# Editing a minibinder against a Prevotella DUF4878 protein

The starting design is a helical minibinder of 78 residues, which lays its second helix across a DUF4878 domain-containing protein from an unclassified Prevotella.

Target sequence: MRNILFCAAFGLLAMGCSDKDPRDMAAEAAKAYYDSLMAGGYGFFVDGVYRSDSIPSSYRDQLVVNAKMYVYELKEEHNGVNDIRIVRSSADSVSKVTNVFLMLCFGDSVNEEIVVPMVEKDGKWLMK

Starting binder: NDDDDEREIRKLARKARFVSYRFGAIVFKNKNPKNFAKMFRILQLLQTLEIYLEQGDITSARKRLEKIQKLVSELEEQ

Structure prediction before any mutation:
Amino acid sequence: MRNILFCAAFGLLAMGCSDKDPRDMAAEAAKAYYDSLMAGGYGFFVDGVYRSDSIPSSYRDQLVVNAKMYVYELKEEHNGVNDIRIVRSSADSVSKVTNVFLMLCFGDSVNEEIVVPMVEKDGKWLMK
Amino acid sequence: NDDDDEREIRKLARKARFVSYRFGAIVFKNKNPKNFAKMFRILQLLQTLEIYLEQGDITSARKRLEKIQKLVSELEEQ
């Protein structure tokens, strides 16, 4: 009897996942990539970019260095990033891109909005 | 009015294409890895500007273009 309840629990979890708005999922993913980037998760950020082909590990290592340098430039110019806020998102059904608007809230109290184009591939939201 | 807005959007789009050309020349000629961070930042802001123009957000597009022009000029002066 108790082993049968595992099957019911799996069904309940799947149902909960199916109720999310894709635009909200894209926005949460974009924020997570940038939150991770600012927290030193450069590899997670780099691997979050959609690529049609795999890339050599030496090129990926260079992209990780570039992400780190981007964070350092923001530290130098704006005293870092204190917060990242989702402003809005909009989906384009023709291109299948969801444009997520993030506000970068800098340590010097300057705010800067960026647009992060997002695509869904194989159940994952990736930056384009 | 709508005609004035369309004219301003086309004007901003032309300026965006010009600064994108200048940026492309920097990327093509660049041999200094220290510039990659600023290049990524400019690319990110160019993508943002493109969306503002597509959505007709003239105020945001103008401000973003000014920032991009400043950053591109800084790289050109190196």

Early in that helix, binder residues Phe36, Ala37, Lys38, Phe40 and Arg41 meet the target's helices. Further along, Thr48, Ile51, Tyr52 and Gln55 lie against its strands, joined by Arg64 from the binder's third helix. Between these groups, Gln44 touches both surfaces.

All structures and outcomes here are computed rather than measured, with effects on binding judged from predicted complexes and how their interfaces score.

## 1. Gln44Arg

Q: What does Gln44Arg do in the middle of the binder's second helix?

A: It is expected to reduce affinity. Glutamine hydrogen-bonds to target Tyr34 and Tyr70 and rests against Ile114. Arginine keeps only the Tyr34 bond, suggesting that a long, charged side chain fits this largely hydrophobic spot poorly.

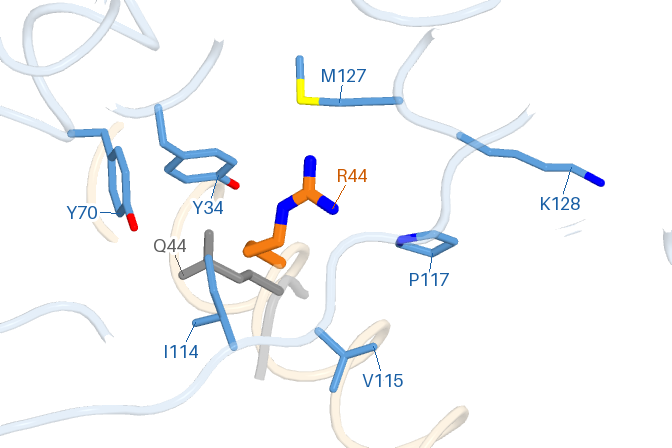
Gln44Arg, with the old side chain gray, the new one orange, and target residues including Tyr34, Tyr70 and Ile114 blue. Here and below, any dashes link polar atoms that lie close in one sampled model; the text counts only contacts that most of the models share.

## 2. Lys34Gln

Q: Does Lys34Gln, early in the same helix, make a difference?

A: The score is essentially unchanged. Lysine grazes target Met69, whereas glutamine settles against it, and binder Ala37 gains contact with target Tyr70. This extra packing seems to count for little, and the edit is dropped.

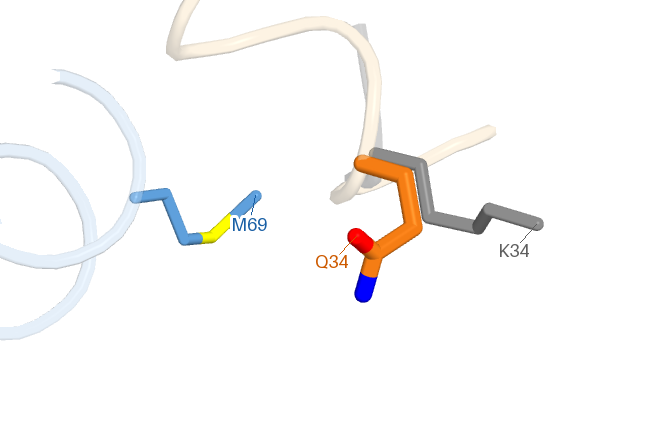
Lys34Gln beside target Met69.

## 3. Gln44Ala

Q: What follows when Gln44Ala trims the side chain to a methyl group?

A: The mutant is far inferior by the score. It has no reliably predicted placement on the target, so its contacts are unknown. Alanine cannot reproduce glutamine's bonds to target Tyr34 and Tyr70, and probably leaves a gap beside Ile114.

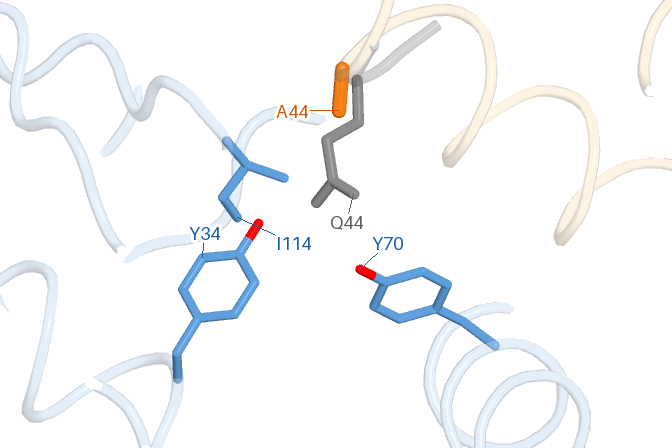
Gln44Ala with target Tyr34, Tyr70 and Ile114.

## 4. Arg41Val

Q: How does the binder respond to Arg41Val, one helical turn earlier?

A: This edit is expected to reduce affinity greatly. Arginine lies along target Tyr70 and Leu74 and forms a salt bridge with Glu112. With valine, the docking becomes uncertain, plausibly because both reach and positive charge are gone.

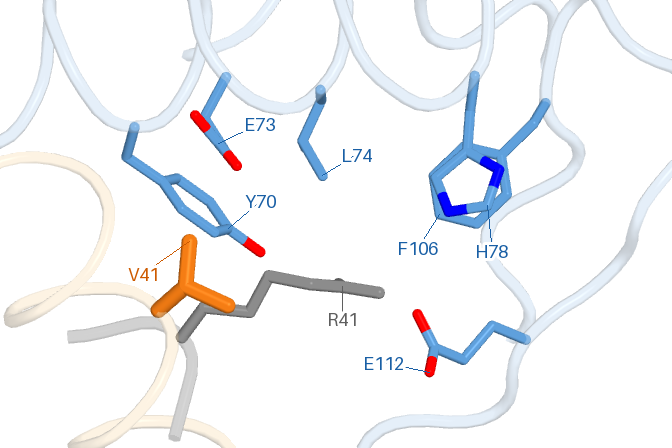
Arg41Val among target residues including Tyr70, Leu74 and Glu112.

## 5. Phe36Ser

Q: Phe36Ser exchanges an aromatic ring for a small polar group. What is the effect?

A: Predicted affinity stays about level, and the edit is not kept. Both side chains contact Asn66 on a target helix, so the ring appears dispensable against this polar neighbour.

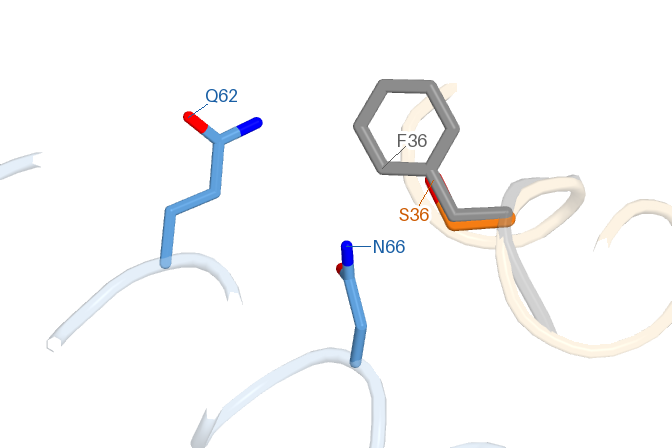
Phe36Ser near target Gln62 and Asn66.

## 6. Ile51Pro and Tyr52Trp

Q: What do Ile51Pro and Tyr52Trp do late in the second helix?

A: Together they are expected to reduce affinity sharply, and no trustworthy complex emerges. Originally, Ile51 nestles against target Asn99, Phe101 and Val115, while Tyr52 touches Phe101 and hydrogen-bonds to Glu113. Proline may distort the helix, and tryptophan adds bulk while removing the hydroxyl. Either could be responsible.

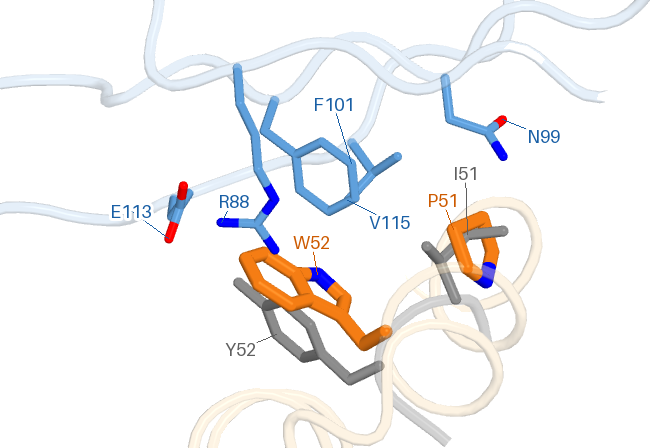
Ile51Pro and Tyr52Trp with target Asn99, Phe101, Glu113 and Val115.

## 7. Pro33Ser, Ala37Leu and Gln44Met

Q: How does a mutant combining Pro33Ser, Ala37Leu and Gln44Met fare?

A: By the score it is far inferior, with no dependable binding position. In the starting design, Pro33 brushes target Met69, Ala37 sits against Met69 and Glu73, and Gln44 bonds to the target tyrosines. Leucine might crowd the target helix, and methionine gives up those bonds, but the effects cannot be separated.

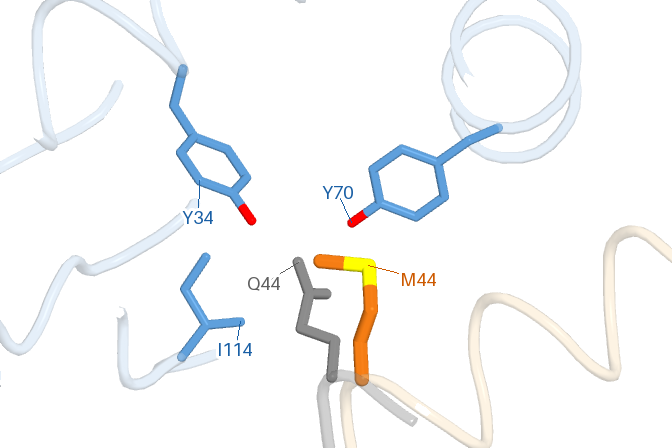
Gln44Met with target Tyr34, Tyr70 and Ile114.

## 8. Gln44Ser

Q: What about Gln44Ser, which keeps the position polar?

A: Serine is expected to reduce affinity substantially. As with alanine, the prediction cannot place the binder convincingly. Serine is probably too short to span target Tyr34, Tyr70 and Ile114 as glutamine does, so polarity alone seems insufficient.

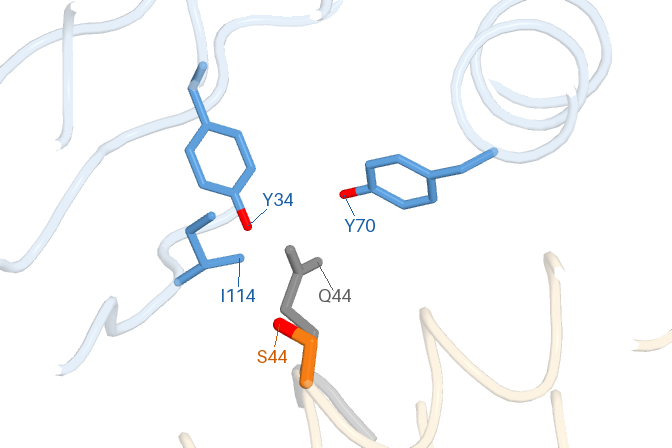
Gln44Ser beside target Tyr34, Tyr70 and Ile114.

## 9. Ala37Ser and Leu45Gly

Q: Where do Ala37Ser and Leu45Gly, both in the second helix, leave the design?

A: They leave it inferior by the score. Ser37 retains contact with target Met69, adds Tyr70 and hydrogen-bonds to Glu73, while Gly45 loses leucine's light touch on Glu112 and Ile114. Binder Arg41 switches its salt bridge from target Glu112 to Glu73, and binder Arg64 and Lys67 pair with Glu112. Glycine may loosen the helix enough to outweigh these gains, though it is not tested alone.

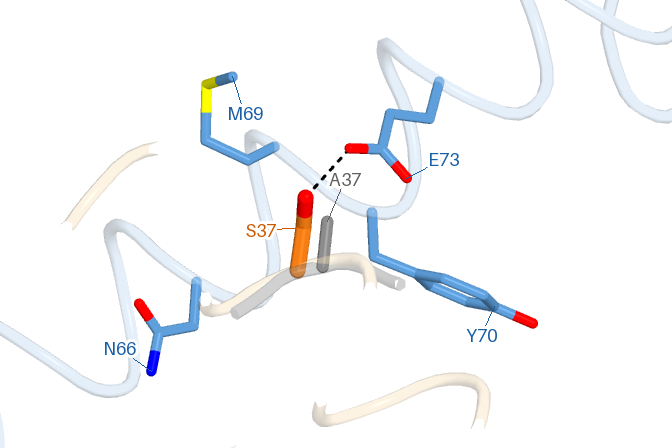
Ala37Ser with target Met69, Tyr70 and Glu73.

## 10. Gln44Ser, Tyr52Phe and Gln55Lys

Q: What happens when Gln44Ser comes with Tyr52Phe and Gln55Lys?

A: The trio is expected to reduce affinity greatly, and its docking is unresolved. Phenylalanine lacks the hydroxyl that bonds to target Glu113, and lysine puts a positive charge where glutamine bonds to target Arg88. Gln44Ser alone already produces a large drop, so this says little about its companions.

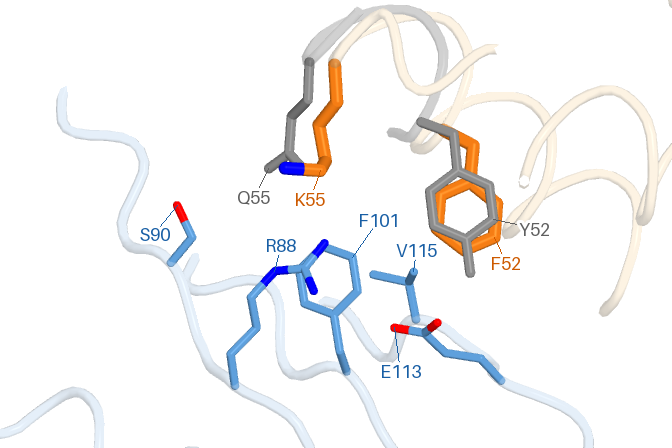
Gln55Lys and Tyr52Phe with target Arg88, Ser90, Phe101 and Glu113.

## 11. Lys34Leu and Leu45Asn

Q: Do Lys34Leu and Leu45Asn shift the balance?

A: The mutant roughly ties with the starting design and is set aside. Leu34 makes firmer contact with target Met69 than lysine does, while Asn45 skims Glu112 and no longer reaches Ile114. New salt bridges from binder Arg41 to target Glu73 and binder Lys67 to target Glu112 bring no evident net benefit.

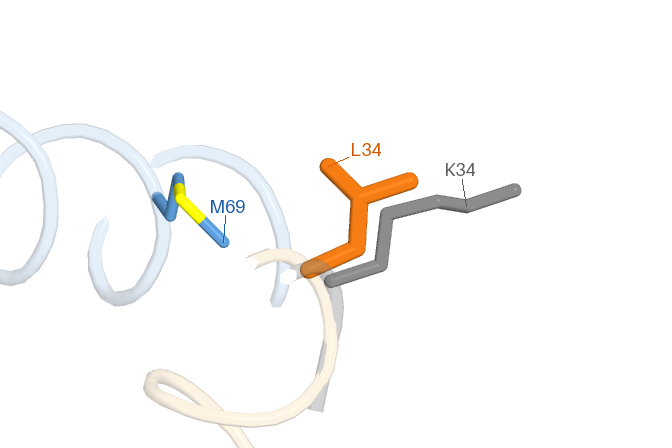
Lys34Leu next to target Met69.

## 12. Ala37Phe, Leu45Gln and Arg64Leu

Q: Ala37Phe, Leu45Gln and Arg64Leu alter the second and third helices together. With what result?

A: The combination is expected to reduce affinity. Phe37 contacts target Met69 and Glu73 as alanine does, Gln45 only brushes Glu112, and Leu64 loses arginine's hydrogen bond to the Glu113 backbone. That loss may matter, although no edit is isolated. Gains elsewhere, including a salt bridge from binder Lys67 to target Glu112, do not compensate.

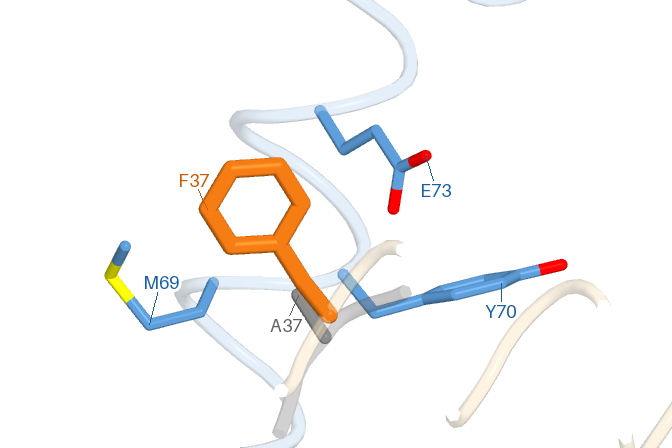
Ala37Phe with target Met69, Tyr70 and Glu73.

## 13. Phe36Tyr and Gln44Phe

Q: How do the aromatic edits Phe36Tyr and Gln44Phe perform?

A: They are far inferior by the score and yield no credible binding arrangement. Binder position 36, beside target Asn66, tolerates serine, so suspicion leans toward Phe44. Its rigid ring may be too bulky for glutamine's place among target Tyr34, Tyr70 and Ile114.

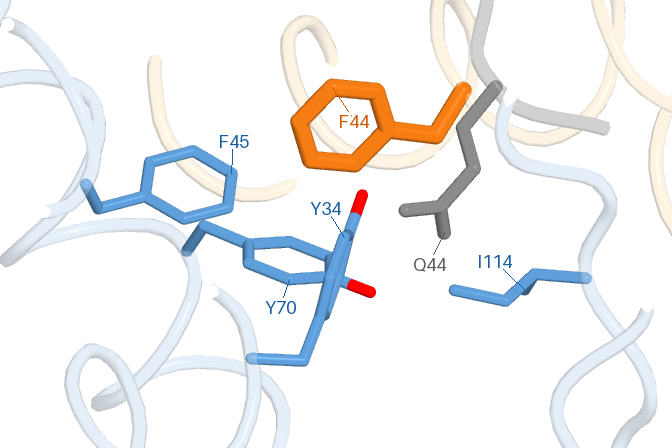
Gln44Phe among target Tyr34, Phe45, Tyr70 and Ile114.

## 14. Phe36Leu and Gln44Ile

Q: How do the aliphatic edits Phe36Leu and Gln44Ile perform?

A: They are expected to enhance affinity greatly, and this mutant becomes the best design so far. Ile44 gives up glutamine's hydrogen bonds and packs against target Tyr70 and Ile114. Leu36 only grazes Gln62, Asn66 and Met69, where phenylalanine rested on Asn66. Binder Phe40 gains contact with target Asn66 and Ala67, and binder Arg41 adds a salt bridge to Glu73.

A compact, branched hydrophobe may fill the space at position 44 better than smaller, longer or aromatic residues. Still, the credit belongs to the pair, since neither edit is tested alone.

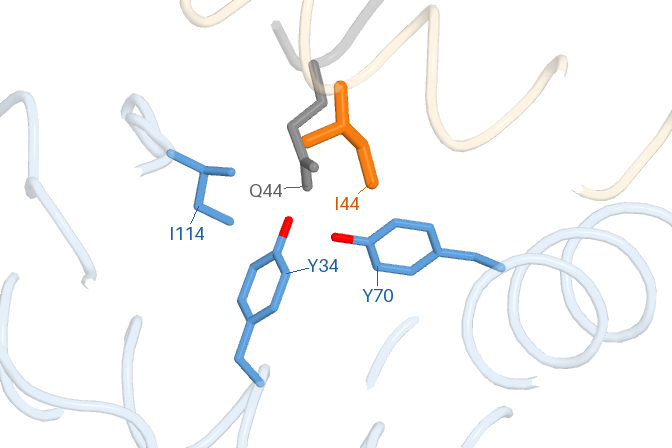
Gln44Ile with target Tyr34, Tyr70 and Ile114.

## 15. Arg64Lys

Q: On this new background, what does Arg64Lys do in the third helix?

A: It is superior by the score and is carried forward. Both residues are positive, and both hydrogen-bond to the backbone of target Glu113, so the contacts do not explain the gain.

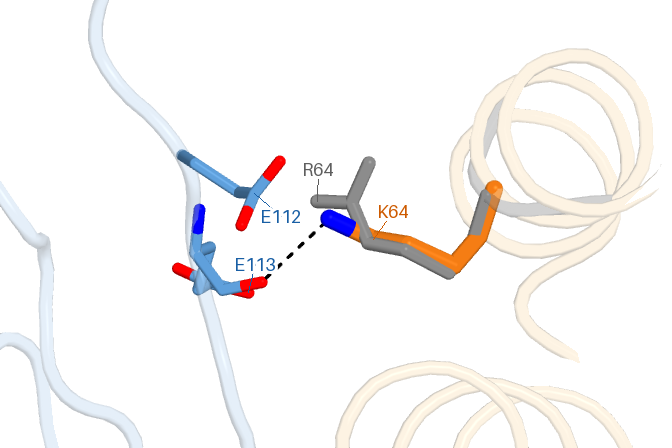
Arg64Lys beside target Glu112 and Glu113.

## 16. Ala37Gly, Thr48Ser and Glu50Lys

Q: What comes of adding Ala37Gly, Thr48Ser and Glu50Lys along the second helix?

A: This set is expected to enhance affinity, and all three edits join the best design so far. Gly37 trades alanine's packing for light contact with target Met69, Tyr70 and Glu73. Ser48 keeps threonine's packing and backbone hydrogen bond with target Val115 but lets go of Ile114. Neither residue at position 50 consistently touches the target.

Binder Leu36 now rests on target Met69, and binder Phe40 on target Phe45. Meanwhile, binder Lys38 loses a salt bridge to Glu73, and binder Gln55 its bond to Arg88. Smaller side chains may let the helix settle differently, but the contribution of each edit is unknown.

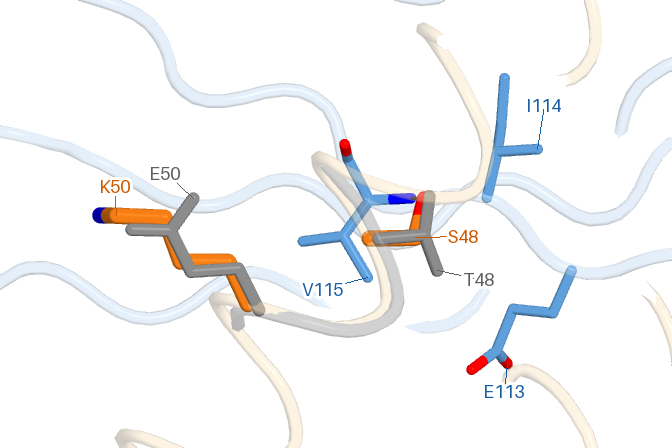
Thr48Ser and Glu50Lys with target Glu113, Ile114 and Val115.

## 17. Phe40Leu and Gln55Asn

Q: What is the effect of shrinking second-helix residues with Phe40Leu and Gln55Asn?

A: Expected affinity hardly moves, so neither edit is kept. Leu40 holds on to target Asn66 and Tyr70 but loses Phe45 and Ala67. Asn55 gives up glutamine's hydrogen bond, now to target Ser90, and merely brushes Phe101. New salt bridges from binder Arg41 and Lys67 to target Glu77 may offset these losses, or the lost contacts may matter little.

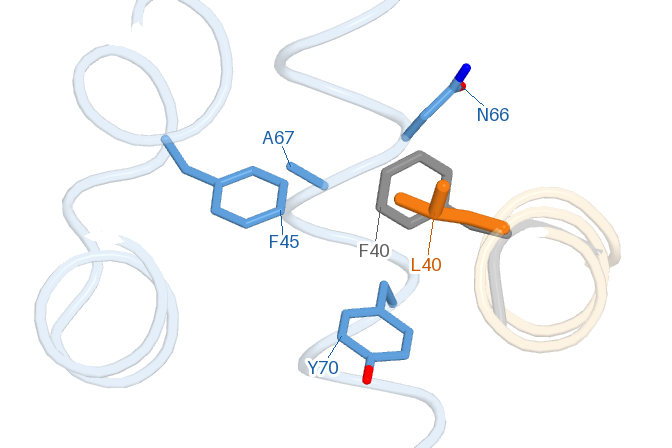
Phe40Leu with target Phe45, Asn66, Ala67 and Tyr70.

## 18. Phe40Glu

Q: What happens when Phe40Glu introduces a negative charge?

A: The score is about even, and the best design so far stands. Like leucine, glutamate contacts target Asn66 and Tyr70 without reaching Phe45 or Ala67. The ring's additional contacts therefore appear optional.

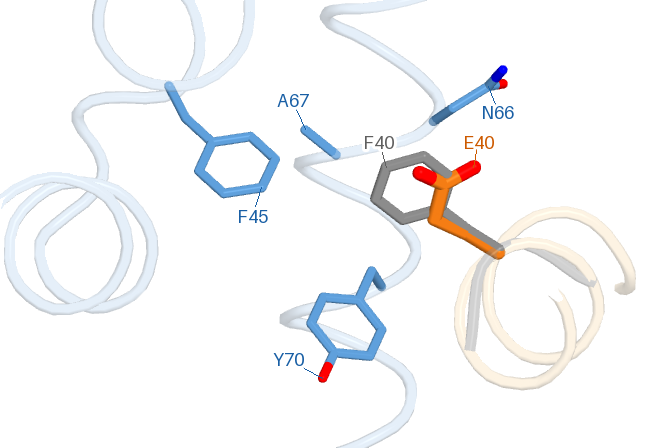
Phe40Glu with target Phe45, Asn66, Ala67 and Tyr70.

## What this target wants from a binder

The best design overall is mutant 16, which carries Phe36Leu, Ala37Gly, Gln44Ile, Thr48Ser, Glu50Lys and Arg64Lys. It is far superior to the start by the score, and its interface is predicted with confidence.

Final binder: NDDDDEREIRKLARKARFVSYRFGAIVFKNKNPKNLGKMFRILILLQSLKIYLEQGDITSARKKLEKIQKLVSELEEQ

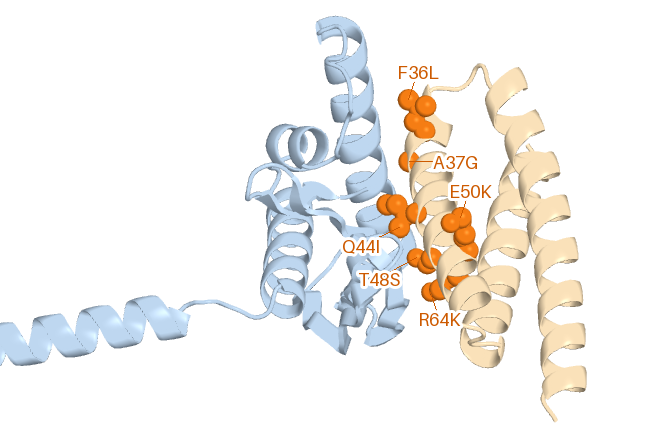
The whole final complex, with the target pale blue, the binder pale orange, and side chains that differ from the start as orange spheres.

The predictions favor a helix that spans the target's helices and strands, with a medium-sized, branched hydrophobe at binder position 44 against target Tyr70 and Ile114. Isoleucine fills that role, at least alongside Leu36. They also favor a long, positive side chain at position 41, where arginine lies over target Tyr70 and Leu74, pairs with Glu73 and Glu112, and hydrogen-bonds to His78.

Along the strands, the favored design hydrogen-bonds to the target backbone, with binder Gln47 and Ser48 reaching Val115 and binder Lys64, preferred over arginine, reaching Glu113. Binder Ile51 supplies hydrophobic packing on target Val115 and Pro117, while binder Tyr52 covers Phe101 and bonds to Glu113, though neither is tested alone. Binder positions 34, 36 and 40 accept varied side chains, and position 37 stays small in every design carried forward.

The predictions argue against alanine, serine or arginine at position 44 and valine at 41. On the weaker evidence of combined edits, they also discourage methionine or phenylalanine at 44, bulky residues at 37, glycine at 45, proline at 51, and a side chain at 64 that cannot hydrogen-bond to the target backbone.